A phenylalanine sits on a loop of Immunity protein 22 from Bacillota, surrounded by acidic residues. The 68-residue minibinder followed here lays its third helix over that ring, while its N-terminal loop reaches toward the target's strands.

The target, possibly one domain of the full protein: MREVEEKSYSYSNDEYLSVFVGVCKSQELLDQYLEQNYELLTEYDCIGSEFGVDFGINFYDEDFSVFIVNPNMSKDLDEVFVEAEVFDMDLLKKDYPDGLDRPYNTAIIIGRLKYEGEVKEIQNEFGYFKFLGVYPDEG

The starting binder: PRRYRFRRILSEEVERLLEEAGREIAKIPRESNPALIEEVLAELGLRSESQRRAGIYYLLRAIPEARQ

Here is the predicted structure of the unmutated complex.
Amino acid sequence: MREVEEKSYSYSNDEYLSVFVGVCKSQELLDQYLEQNYELLTEYDCIGSEFGVDFGINFYDEDFSVFIVNPNMSKDLDEVFVEAEVFDMDLLKKDYPDGLDRPYNTAIIIGRLKYEGEVKEIQNEFGYFKFLGVYPDEG
Amino acid sequence: PRRYRFRRILSEEVERLLEEAGREIAKIPRESNPALIEEVLAELGLRSESQRRAGIYYLLRAIPEARQ
């Protein structure tokens, strides 16, 4: 049974987006991980996903979200985020001037979200996922 | 490789109306939330799955701040 966490937060904020990377076997699995369950509305006043439960994010706007599994693994931010057109990569590169700590194939960008949770990385049946930072939402 | 962009499903006016409605819903015992949310979605004509999901987001965004 899925239970609502005592410290679940929305983190909704129109001025920011939150960036994550990961290793995931397929786009189908990533889509399942990020899919929000709108049927939970009746009992919990939330539309959480497995991703949201893991990171303590009560809900987010799927229309302002991008989640991509690339065919290849890479430590290069330009390669991991090659299909993402929603924010200024120069800001991300300032925080990660030597690239990523290991190869990733998965990019997750949640718009209108200022993540302030304590969970920075997760390993589960969907894969491995890591929070990179919060950046201006220009998109 | 796929190309992804943020997209807006609802007009800014509809988003504002949803947030106003959400603040009103937050004043009512939460047991009524599902029925009230459905009523607002219907009143605003948000019928497609995409419109409904977007509408629910804006309603909930206004409600969590009042859940204390």

All structures and changes in binding here come from computer prediction, with nothing measured at the bench. Each candidate edits the parent, the best binder so far, and is compared with it.

The first candidate makes P64Q in the binder's third helix, and predicted affinity is much higher. The proline rested against the target's F59. Glutamine keeps that contact and adds a hydrogen bond to the target's S10. It probably also suits a helix better, since proline lacks a backbone NH. This becomes the parent.

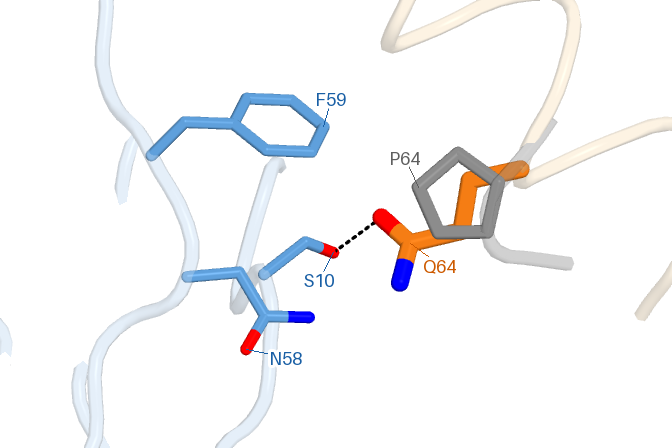
P64Q near target S10, N58 and F59, with the old side chain gray, the new one orange and target residues blue. In every panel, a dashed line is a polar contact in that particular model; some don't hold up in repeat predictions, and the text doesn't count them.

Combining R7I, A54M and Y57F is predicted to be strongly deleterious. In the parent, R7 makes a backbone hydrogen bond with the target's D63, A54 grazes D63, and Y57 lies against the target's F59, Y60 and D61. The candidate cannot be placed reliably on the target, so the damage can't be traced to one edit.

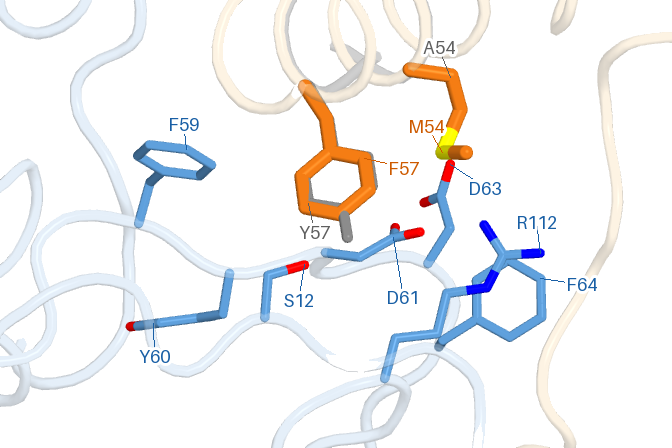
Y57F and A54M, with target F59, Y60, D61 and D63.

With P1W, R30E and R61E, predicted affinity falls sharply. P1 only brushed the target's E83, but R30 and R61 formed salt bridges with its D45 and D14. Glutamates there would face like charges, a plausible cause, though the edits are not separated and no trustworthy complex emerges.

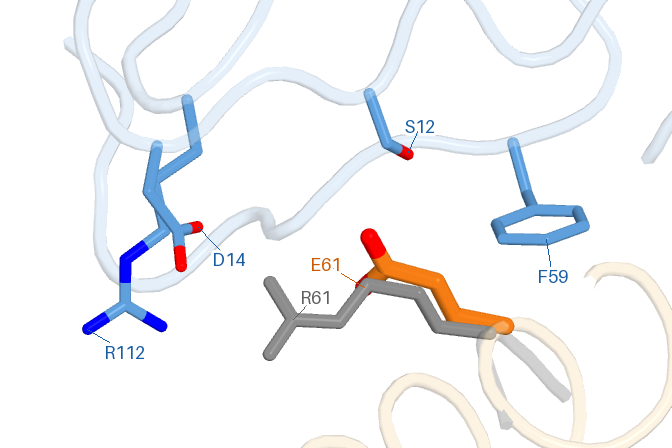
R61E laid onto the parent's pose, near target S12, D14 and R112.

Y4M, in the binder's N-terminal loop, is predicted to be beneficial. Tyrosine lay against the target's V66, I68, E83 and E85. Methionine keeps V66 and I68, reaches F81, A84 and A107, and comes with backbone hydrogen bonds to E83 and E85. Replacing the rigid ring may let the backbone settle closer. The edit is carried forward.

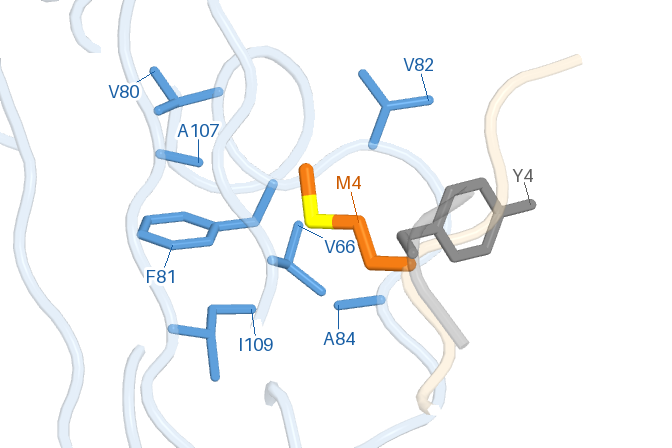
Y4M among target V66, F81, A84 and A107.

The next candidate carries R8Q, I9Q and L60I, and its predicted affinity is far lower. R8 and I9 leaned on the target's F64 and D63, whereas neither glutamine finds a lasting partner. I60 still meets the target's L41 and F59 and adds T42, but the binder shifts and its R3 loses a salt bridge to the target's E85. A loosened loop may be the trouble.

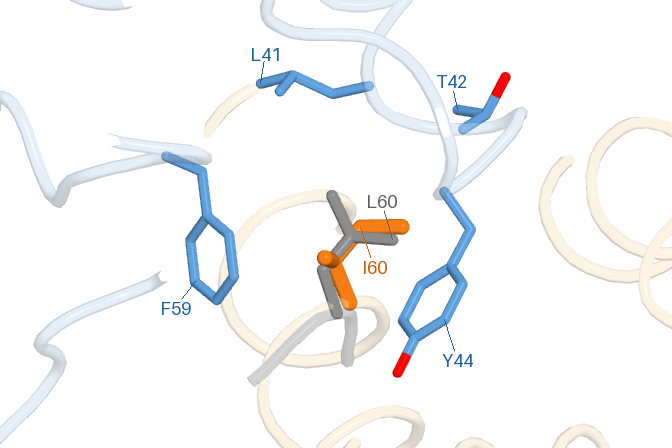
L60I beside target L41, T42 and F59.

P34R, in the second helix, lowers predicted affinity. Proline touched the target's E43, and arginine adds a salt bridge to it and a backbone hydrogen bond to T42. Meanwhile, binder R2, R3 and M4 each lose a contact. The local gains may not offset those distant losses.

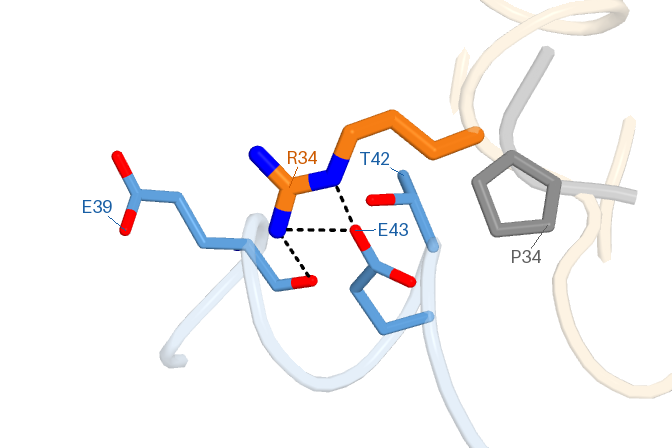
P34R with target E39, T42 and E43.

Together, R2L, I9E and Q64N are predicted to be highly deleterious. R2 touched the target's I68 and hydrogen-bonded to the backbone of V69, and leucine holds neither. E9 hardly meets the target's D63, which could repel it. The shorter N64 keeps the target's F59 but loses the hydrogen bond that Q64 makes, in this parent, to N58. The binder shifts, and any of these edits could contribute.

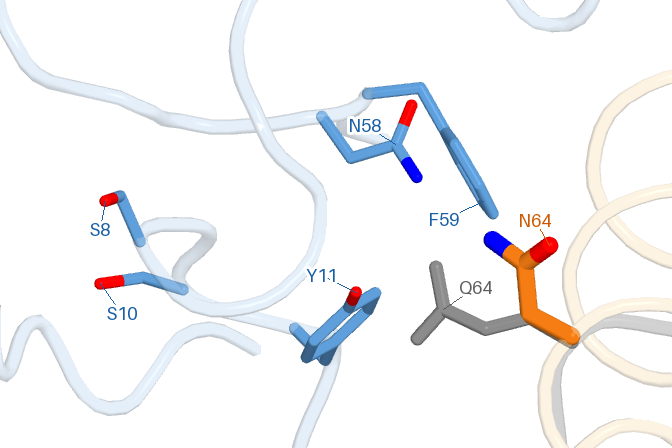
Q64N near target S10, N58 and F59.

R7S alone brings a large drop in predicted affinity. The backbone hydrogen bond to the target's D63 survives, so the local contacts don't explain it. Nearby, binder R3 loses its hold on the target's E83 and its salt bridge to E85. Perhaps R7's charge helps steady the loop on this acidic surface.

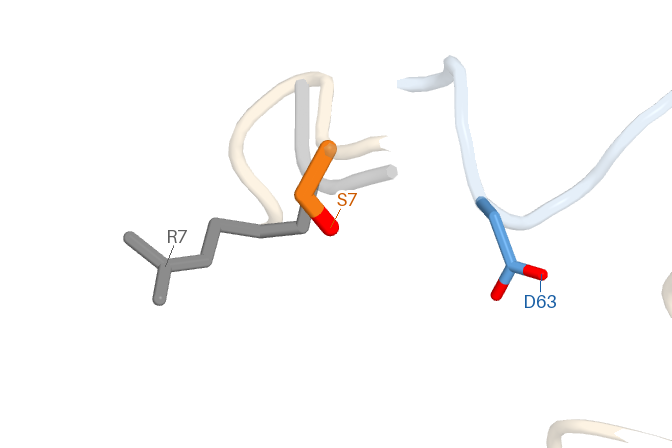
R7S beside target D63.

Predicted affinity is also much lower with R3N. Arginine formed salt bridges with the target's E83 and E85, while the short, neutral asparagine only skims V66, I68 and E83. Binder R2 and M4 lose the target's I68 too, suggesting that R3 helps anchor its neighbors.

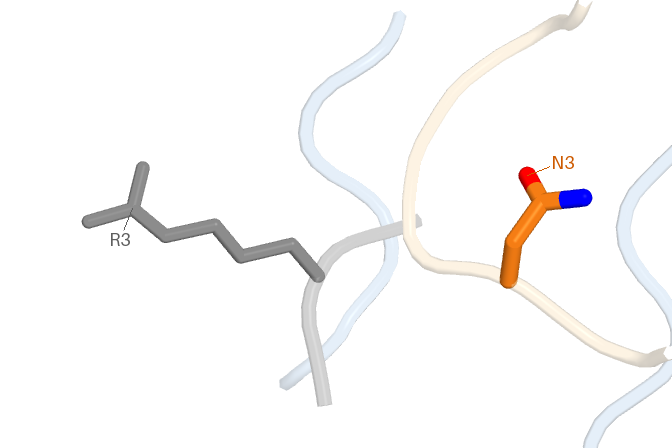
R3N, with the parent laid onto the candidate's pose and no target residue close enough to draw.

L60Y, in the third helix, is predicted to be strongly deleterious. Like leucine, tyrosine touches the target's L41 and F59, and it adds a hydrogen bond to D45. Yet binder R2 lets go of the target's I68, and R3 of E83. This spot may be sensitive to side-chain shape, with a poor fit felt across the interface.

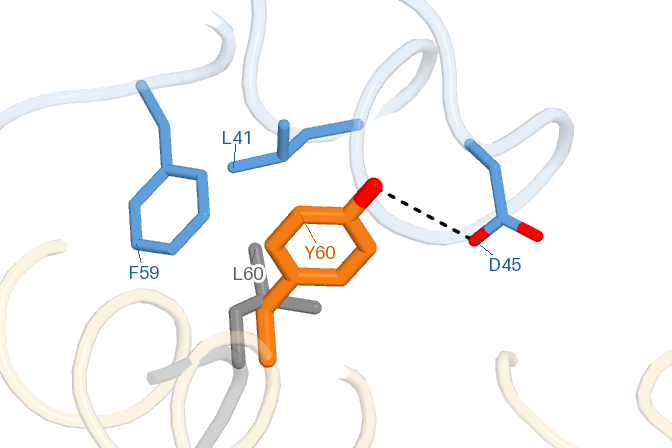
L60Y with target L41, D45 and F59.

A candidate with I9F, I37F and L60I has far lower predicted affinity. F9 loses the contact with the target's D63, while F37 keeps T42 and I60 keeps L41 and F59. Binder I56 and R61 slip off the target's T42 and S12. Both candidates containing L60I also change I9, so the two effects remain tangled.

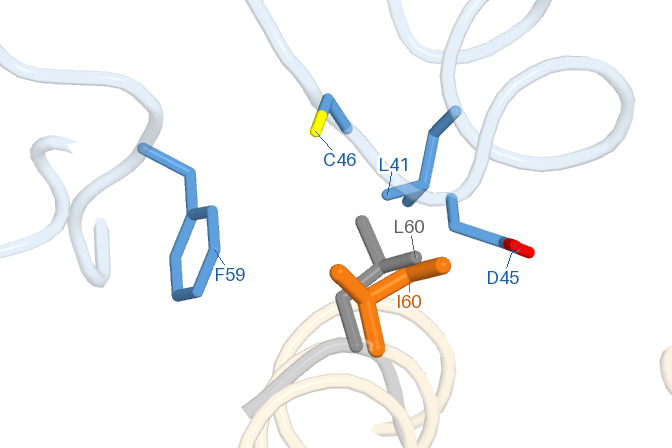
L60I near target L41, D45 and F59.

M4T, Y58M and A62G together raise predicted affinity. Threonine covers less of the target than methionine, but touches I68 and E83 and keeps the backbone hydrogen bond to E85. M58 gives up tyrosine's hydrogen bond to the target's R112, and position 62 has no stable contact either way. The loop rearranges, with binder R2 forming a salt bridge to the target's E83 and R3 hydrogen-bonding to the backbone of E62. That may explain the gain, though no single edit can claim it. All three pass into the new parent.

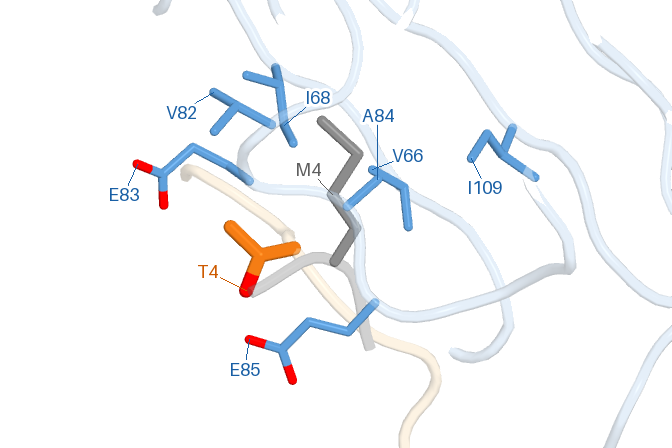
M4T among target I68, E83 and E85.

On this parent, P34R is predicted to be neutral. Where proline just touched the target's E43, arginine forms salt bridges with E39 and E43, but binder R30 loses its own to D45. On neither parent do the added contacts bring a predicted gain, and the edit is left behind.

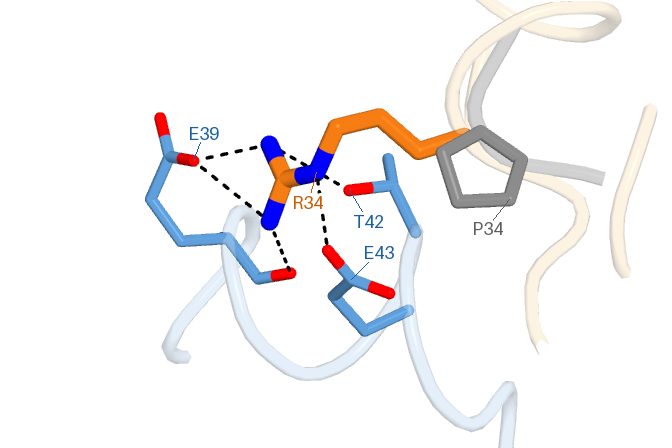
P34R alongside target E39, T42 and E43.

N33D, in the second helix, leaves predicted affinity about the same. Both side chains only graze the target's T42, so the new charge is probably too peripheral to matter. The parent stays.

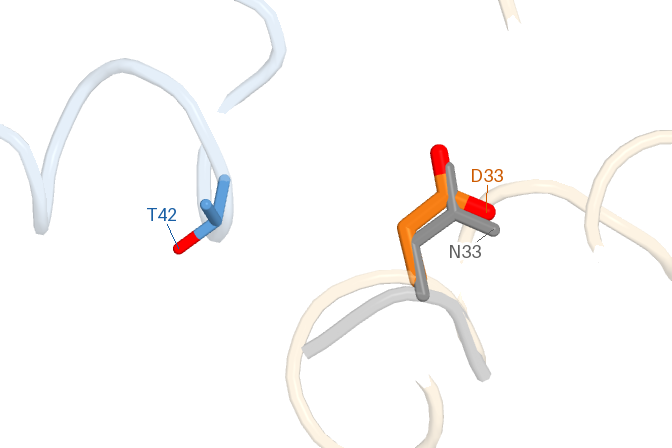
N33D next to target T42.

R8V makes little difference to predicted affinity and is not kept. Valine loses most of arginine's contact with the target's F64, but also removes a positive charge from beside the target's R112. The two effects may cancel.

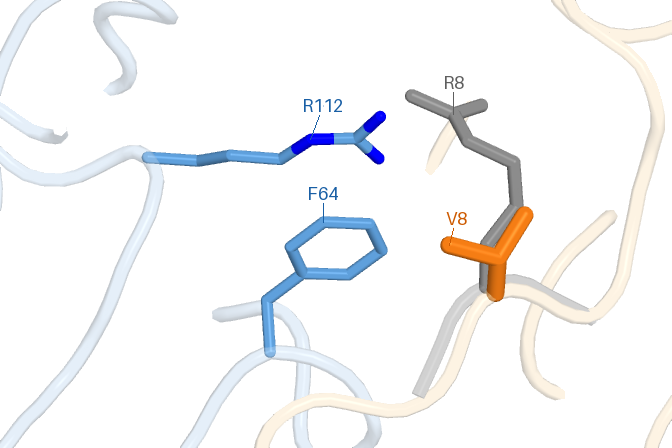
R8V with target F64 and R112.

The edit I37L is predicted to be neutral. Isoleucine touches the target's T42, and leucine meets its neighbor L41 instead. One aliphatic contact seems as good as the other, and the parent is unchanged.

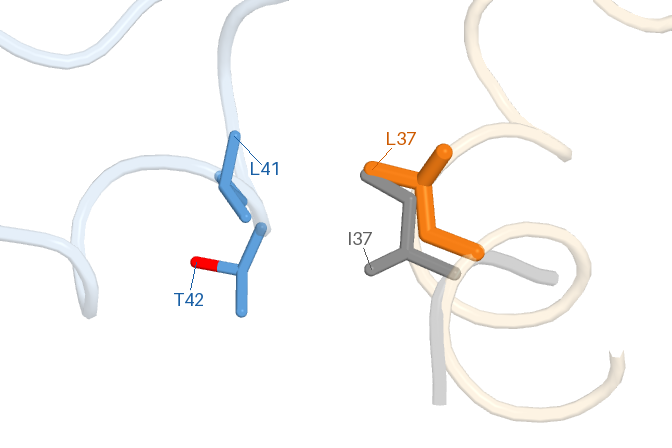
I37L beside target L41 and T42.

With T4Y, M58Y and Q64P, three starting residues return and predicted affinity is far lower. Y4 loses the backbone hydrogen bond to the target's E85, P64 leaves the target's F59, and the binder shifts, even though Y58 regains its hydrogen bond to the target's R112. This agrees with the earlier single edits at 4 and 64.

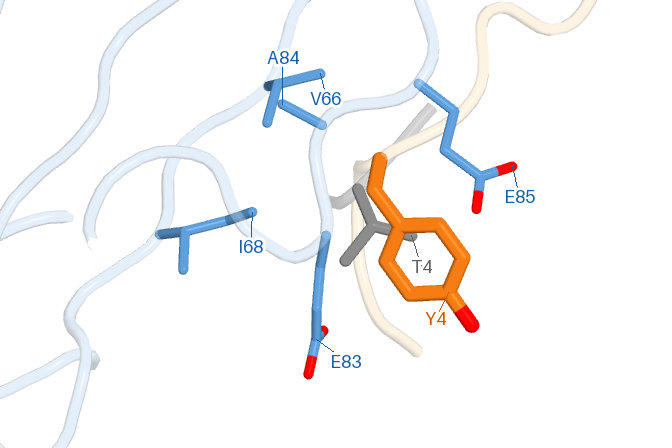
T4Y near target I68, E83 and E85.

The best design overall is the parent carrying Y4T, Y58M, A62G and P64Q. Its interface is modeled with confidence, and its predicted affinity is much higher than that of the start.

Its sequence: PRRTRFRRILSEEVERLLEEAGREIAKIPRESNPALIEEVLAELGLRSESQRRAGIYMLLRGIQEARQ

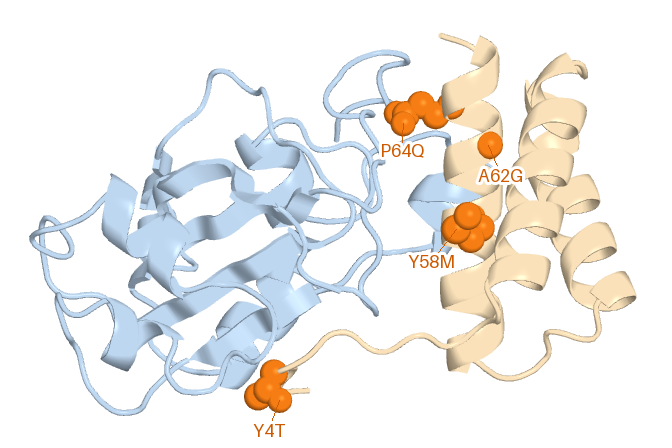
The final complex, with the target pale blue, the binder pale orange and side chains that differ from the start as orange spheres.

The predictions favor a binder that holds two regions of this target. In one, the N-terminal loop makes backbone hydrogen bonds to the target's D63, F67 and E85. It does best with arginine at binder positions 3 and 7, and with methionine or, alongside other edits, threonine at 4. Binder F6, never varied, sits in a hydrophobic patch that includes the target's L17, F64, V66 and I109.

In the other, the third helix covers the target's F59 with Y57, L60 and Q64. Leucine is favored over tyrosine at 60, and glutamine over proline at 64. Binder R2, R30, R53 and R61 pair with target acids, while I9 rests on the target's D63. These positions and Y57 were changed only in groups or not at all, so the case for keeping them is less direct.

The predictions argue against tyrosine at binder positions 4 and 60, proline at 64, stripping the arginines from 3 or 7, and probably acids facing the target's D14 and D45. Positions 8, 33 and 37 tolerate some change, and extra salt bridges from 34 bring no predicted gain. A new contact seems worth little if the N-terminal loop loses its grip in exchange.